# Tuning an antibody Fv against a DUF6858 family protein

The site on this DUF6858 family protein from Thauera sp. poses a mixed chemical problem: a binder must cover nonpolar side chains while accommodating acidic and basic neighbours. Nothing here has been synthesized or tested; structures and binding effects alike are predicted.

Target: MQSKLLADKYPIHVLELAKNETEYAHLDDLLKAIEARAAADPTVRLIATFDHLSHTRQIGGEIRPDILAAKNLIFCFGVKLLDPAMMAVRPRSIGFAELPDRFVVSFLEAPMPEANRKMIEWVSALRKAA

Starting Fv: VH: QVQLQQSGPGLVKPSGTLSLTCAVSGASILDDVFWSWVRQSPGRGLEWIGGILSDGDTEYSPSLKSRVTMSVDQPKNQFSLHLTSVTAADTAVYYCARYRPRIMYWGQGTLVTVSS VL: DIQLTQSPSSLSVSVGDRVTITCRASQAVIDLLAWYQQKPGKAPKLLLYAADRLHSGVPSRFSGSGSGTDFTLTISSLQPEDFATYYCQHHWSGIFFGGGTKVEIK

Here is the predicted structure of the unmutated complex.
Amino acid sequence: MQSKLLADKYPIHVLELAKNETEYAHLDDLLKAIEARAAADPTVRLIATFDHLSHTRQIGGEIRPDILAAKNLIFCFGVKLLDPAMMAVRPRSIGFAELPDRFVVSFLEAPMPEANRKMIEWVSALRKAA
Amino acid sequence: QVQLQQSGPGLVKPSGTLSLTCAVSGASILDDVFWSWVRQSPGRGLEWIGGILSDGDTEYSPSLKSRVTMSVDQPKNQFSLHLTSVTAADTAVYYCARYRPRIMYWGQGTLVTVSS
Amino acid sequence: DIQLTQSPSSLSVSVGDRVTITCRASQAVIDLLAWYQQKPGKAPKLLLYAADRLHSGVPSRFSGSGSGTDFTLTISSLQPEDFATYYCQHHWSGIFFGGGTKVEIK
Repeated sequence: MQSKLLADKYPIHVLELAKNETEYAHLDDLLKAIEARAAADPTVRLIATFDHLSHTRQIGGEIRPDILAAKNLIFCFGVKLLDPAMMAVRPRSIGFAELPDRFVVSFLEAPMPEANRKMIEWVSALRKAA
Repeated sequence: QVQLQQSGPGLVKPSGTLSLTCAVSGASILDDVFWSWVRQSPGRGLEWIGGILSDGDTEYSPSLKSRVTMSVDQPKNQFSLHLTSVTAADTAVYYCARYRPRIMYWGQGTLVTVSS
Repeated sequence: DIQLTQSPSSLSVSVGDRVTITCRASQAVIDLLAWYQQKPGKAPKLLLYAADRLHSGVPSRFSGSGSGTDFTLTISSLQPEDFATYYCQHHWSGIFFGGGTKVEIK
């Protein structure tokens, strides 16, 4: 798992996971594994899955040829809604992309350490034990 | 330019409550950041106390959690620390900080002495 | 809690020296480590984050390396304004600081 600045601007956490480094064969299997971890946490509300590749195809958008699948898992940590402007940063998403030889799993860094740690732990668990 | 200006008493009696306020200028208290408090003493170095999001969600240091509360005052663009049941071990310089997840902006520091 | 142990606790060095400070975590924190500089009577200032990323406006003589448990801050050629105390900090589980390394004039 690596911290990066996407486009030199947006702080993200990224796991690049070779297909032989995980027990999961397909992007949907990774997504379901994270979904199960999130569902087990009573502080987390699962919301939806978004198929970004299908969306981009449907609108005739350009897709890099080696992106075979792309989906977002949408969820929220928040237990309070005391500020209307929080809708700009909620809900959160973990993104999944499948390439021929690997998966890329990424998410925007959370300011609260506990929320950030949970997402890192969920994603890190996708890698096979050493 | 983001600036953090601290206020509050520098002397607190043992068993009393330490109370500090941090006024934010050049940014909104509503920003998606972790409004934090850190303290520093000669014998203990830097110690994170905890923090609060603009919506009132908190995370506190496990060692202080039972004695700490924090709050946000949106109209005043401020956030505050309350530490109860203080002893001499709580004598320190207290800093407020803007954290995401690194501290780029610190308050000026307030020496709080716990003494009778 | 994940402990951070800095080494050495202090250094006596001259202007122009290469300075190396280490920070060891008791458990892996991946790259979730920052370095701060503090001068007497002042609040700490951010130098590096994500183990090796230089904060805006920090001179290029500062660099960081490491991941997991072992991290290093390097000053390639010490300048007069670099005499200070340096702290590492992780945010894996809460926010925790190392004990500090004081860099003093020889």

Binder residues are marked HC (heavy chain) or LC (light chain), and unmarked residues belong to the target. Numbering is sequential along each chain. Each trial modifies the incumbent, the best design so far.

## Trial 1

HC F34L replaces a ring lying against P111, M112 and P113. HC E59Q replaces a glutamate that contacts M112, P113 and E114 and hydrogen-bonds to the E114 backbone. Relative to the start, the mutations strengthen the predicted association, and both are retained.

Leucine preserves the packing, and glutamine keeps the hydrogen bond while plausibly relieving repulsion from E114. HC R100 gains a bond to the E109 backbone, while HC G56 loses one to K80.

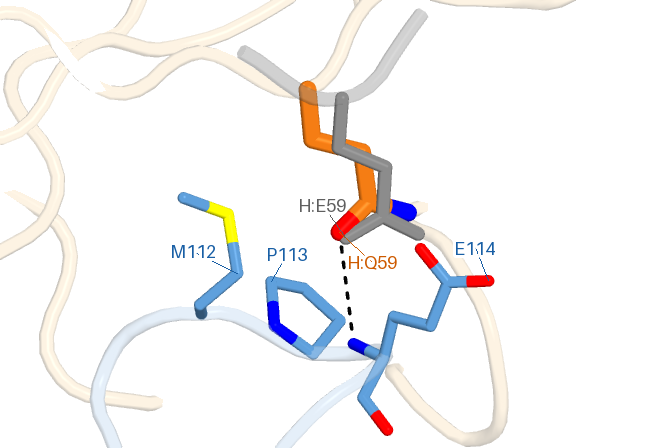
HC E59Q beside M112, P113 and E114, with the old side chain gray, the new one orange and target residues blue. Dashes in these pictures mark polar contacts in a single prediction; some don't hold up in repeat predictions, and the text doesn't count them.

## Trial 2

HC L53K replaces a leucine resting on P111 and M112, and HC T58A a threonine grazing M112. The modelled interaction suffers greatly, and the incumbent stands.

The variant cannot be placed reliably. Introducing a charge against a nonpolar patch is a plausible cause, although the alanine may contribute.

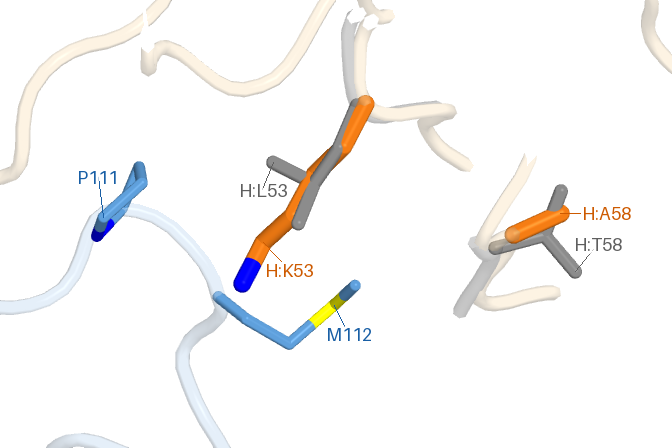
HC L53K and HC T58A near P111 and M112, overlaid on the earlier design's pose.

## Trial 3

HC D57Q changes an aspartate lightly touching V79, K80 and M112. LC D31S changes one hydrogen-bonded to the side chain and backbone of S3. Predicted binding is weaker than the incumbent's, so neither is kept.

Glutamine makes only marginal contacts, and serine has no stable partner. Losing the S3 bonds probably contributes.

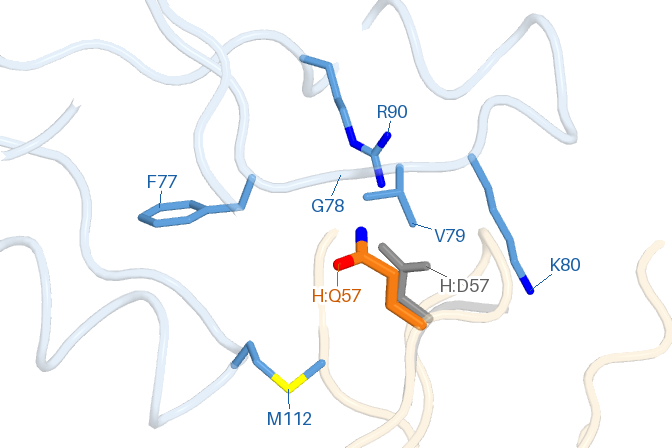
HC D57Q with F77, G78, V79, K80, R90 and M112.

## Trial 4

HC D32P replaces an aspartate that contacts V89 and P111 and forms a salt bridge with R92. LC D31E lengthens the partner of S3. Together they greatly weaken the computed association and are discarded.

Proline retains only V89. Glutamate reaches Q2 and keeps the bond to the S3 backbone, but loses the one to its side chain. These losses, with others at HC R100, apparently outweigh a new salt bridge between HC R102 and E109.

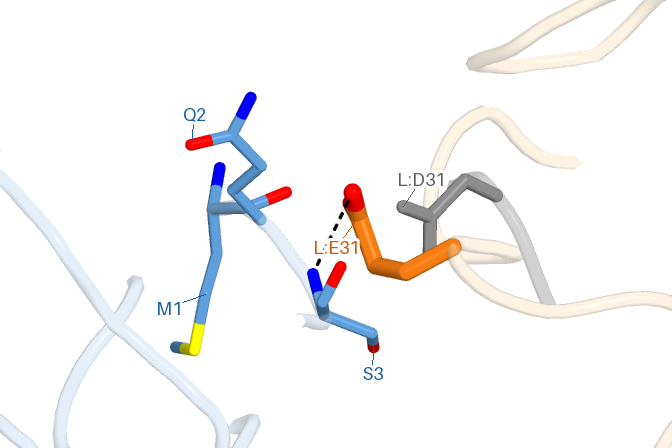
LC D31E beside M1, Q2 and S3.

## Trial 5

HC P101S replaces a proline set against E109, and LC S93G removes a side chain contacting R117. The predicted interaction is essentially unaffected, and the incumbent remains.

The new serine meets P11, while glycine skims P113, E114 and R117. Contacts gained by HC R102 may offset those lost by HC R100 and LC L32.

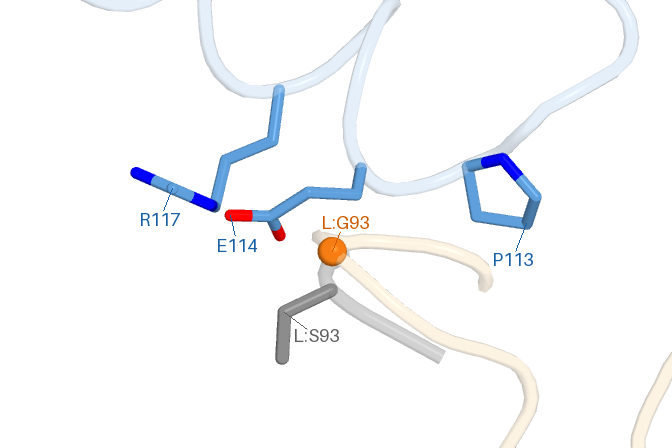
LC S93G near P113, E114 and R117.

## Trial 6

LC S93G, at the R117 contact, is now paired with HC S54G, which replaces a serine brushing M86. Modelled binding is stronger than the incumbent's, and both mutations carry forward.

Neither glycine makes a firm contact, and LC L32 loses I120, so contacts do not explain the gain. Added backbone freedom might help the loops settle.

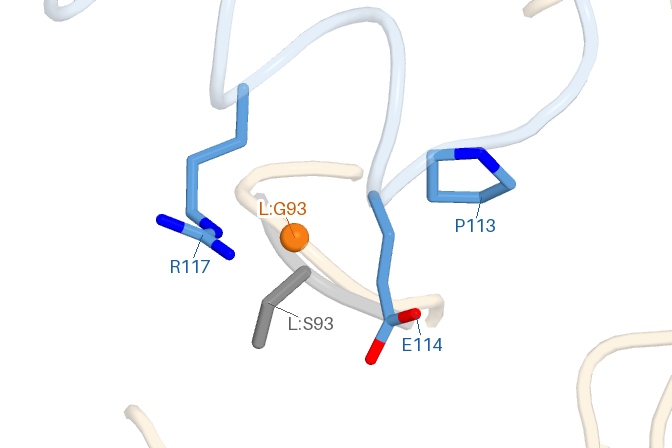
LC S93G shown with P113, E114 and R117.

## Trial 7

LC D31T replaces the aspartate that contacts Q2 and bonds to S3. LC G93F adds a ring where glycine skims P113, E114 and R117. The pair sharply weakens the predicted association and is dropped.

No dependable pose emerges. Disrupted S3 bonding and crowding around LC position 93 are both possible causes.

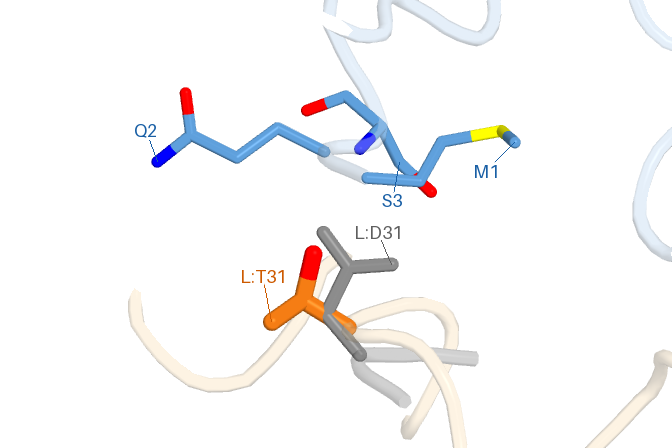
LC D31T near M1, Q2 and S3, overlaid on the earlier design's pose.

## Trial 8

LC R53Q replaces an arginine hydrogen-bonded to the S3 backbone, and LC G93W enlarges the glycine near R117. The computed interaction suffers greatly, leaving the incumbent in place.

Tryptophan lies against R117, but glutamine has no lasting contact. HC D57 loses its salt bridge to K80, and LC H91 its hydrogen bond to E109, suggesting that the added bulk shifts the wider interface.

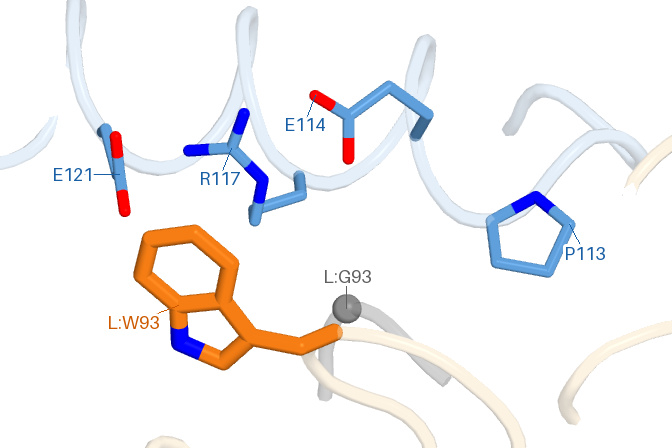
LC G93W with P113, E114, R117 and E121.

## Trial 9

HC D57E lengthens the aspartate paired with K80, and LC I30V shortens an isoleucine contacting I120. Predicted binding is on par with the incumbent's, and neither is adopted.

Glutamate only grazes K80 and M112. Valine meets M1, while LC L32 takes over I120, perhaps compensating for the lost salt bridge.

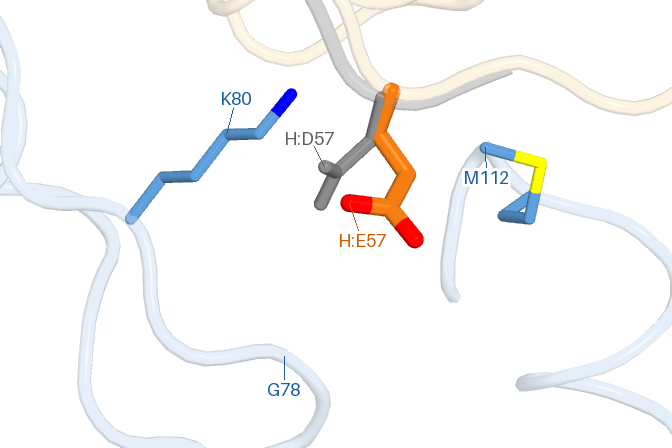
HC D57E beside G78, K80 and M112.

## Trial 10

HC Y99F removes the hydroxyl from a tyrosine brushing P111 and P113. LC I30S replaces the isoleucine on I120. Relative to the incumbent, they strengthen the modelled association, and both are kept.

Phenylalanine lightly touches P111, serine grazes M1, and LC L32 again covers I120. The previous trial shows that same handover without a gain, so contacts alone do not explain this result.

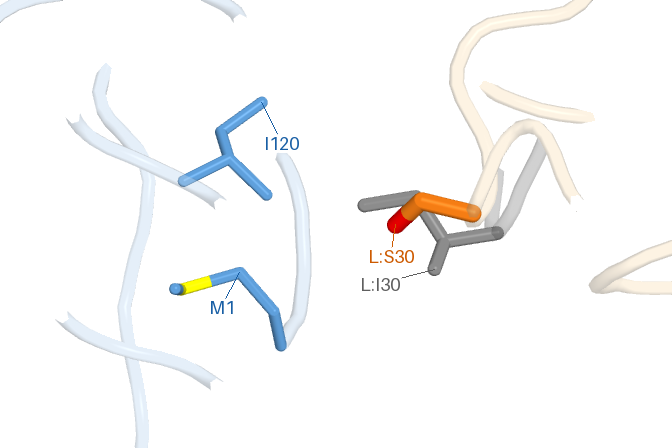
LC I30S near M1 and I120.

## Trial 11

HC P101S replaces the proline now contacting P11 and E109. LC H91S replaces a histidine hydrogen-bonded to E109. The predicted interaction suffers, and both are rejected.

HC S101 retains only P11, and LC S91 merely brushes P113. HC R102 gains bonds to S3 and E109, apparently too little compensation. Since HC P101S is tolerated alongside another mutation in trial 5, the histidine's loss may matter more.

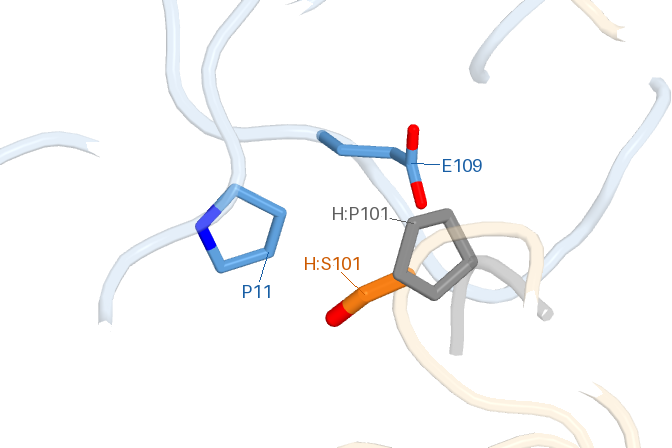
HC P101S beside P11 and E109.

## Trial 12

HC D57N neutralizes the aspartate that pairs with K80 and contacts M112. HC Q59E reverts the glutamine that touches M112 and P113 and bonds to the E114 backbone. Computed binding is weaker than that of the incumbent, which stands.

Asparagine touches K80 without a salt bridge, and glutamate keeps the backbone bond but puts negative charge beside E114. Lost attraction and renewed repulsion probably both contribute.

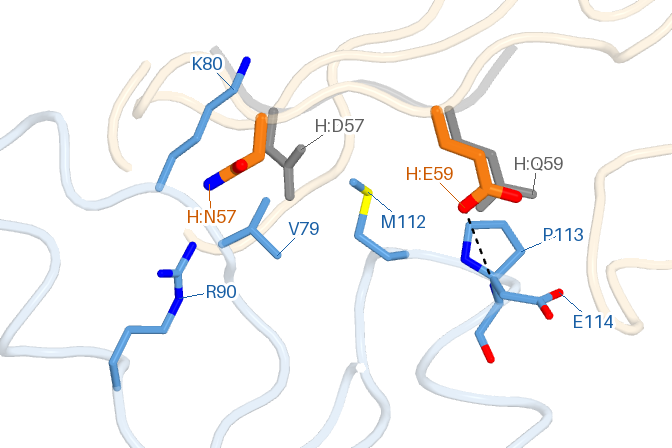
HC Q59E and HC D57N with K80, R90, M112, P113 and E114.

## Trial 13

HC D32N changes an aspartate lying against V89 and P111. LC W92R replaces a tryptophan spanning R117, I120 and E121. The mutations greatly weaken the predicted association and are discarded.

Asparagine preserves both contacts, whereas arginine only skims the helix. Lost aromatic packing, perhaps with repulsion from R117, is the likelier cause.

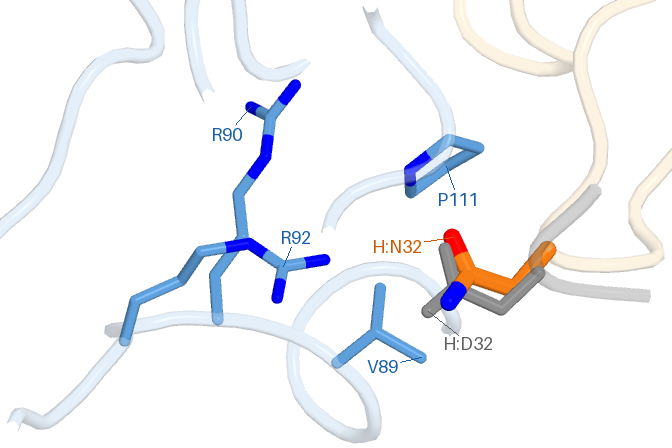
HC D32N among V89, R90, R92 and P111.

## Trial 14

HC D57T replaces the aspartate engaging K80 and M112. LC G93S restores serine where glycine skims P113, E114 and R117. The modelled interaction suffers, and neither is retained.

Threonine keeps M112 but loses the salt bridge, while serine adds no firm contact. The missing charge is a plausible cause.

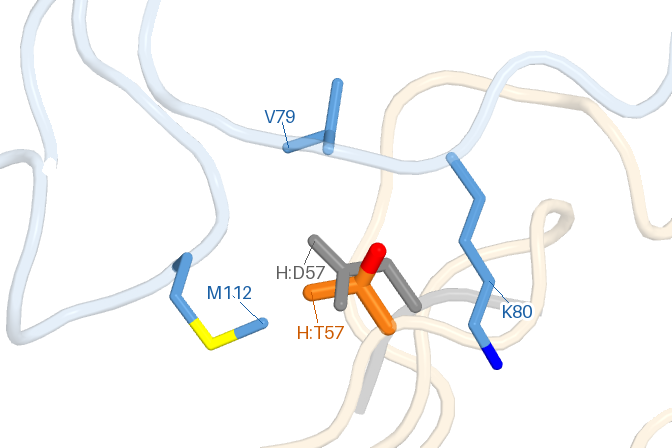
HC D57T beside V79, K80 and M112.

## The resulting design and what the target favors

The best design comes from trial 10 and carries HC F34L, HC S54G, HC E59Q, HC Y99F, LC I30S and LC S93G. Its predicted binding is far stronger than that of the start, and its interface is modelled with confidence.

Final Fv: VH: QVQLQQSGPGLVKPSGTLSLTCAVSGASILDDVLWSWVRQSPGRGLEWIGGILGDGDTQYSPSLKSRVTMSVDQPKNQFSLHLTSVTAADTAVYYCARFRPRIMYWGQGTLVTVSS VL: DIQLTQSPSSLSVSVGDRVTITCRASQAVSDLLAWYQQKPGKAPKLLLYAADRLHSGVPSRFSGSGSGTDFTLTISSLQPEDFATYYCQHHWGGIFFGGGTKVEIK

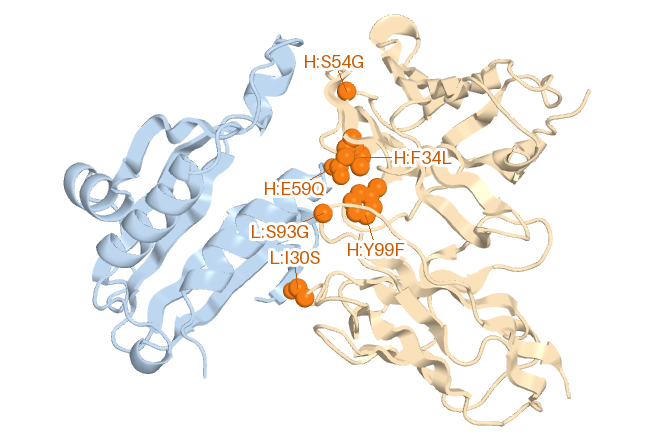
The final complex, with the target pale blue, the binder pale orange and side chains that differ from the start as orange spheres.

Because mutations come in pairs, preferences at single positions remain inferences. The predictions favor nonpolar cover over P111, M112 and P113, supplied by HC L34, HC L53 and LC I95, and the broad aromatic face of LC W92 on the helix bearing I120. Around these, they favor acids facing basic residues (HC D57 at K80, and the untested HC D55 at R90), neutral HC Q59 beside E114, and hydrogen bonds from LC D31 to S3 and LC H91 to E109. Small residues suit HC position 54 and LC positions 30 and 93.

The predictions disfavor designs that put positive charge in place of HC L53 or LC W92, proline at HC position 32, an acid beside E114 or a bulky ring at LC position 93, as well as those that replace LC D31 or remove the charge of HC D57.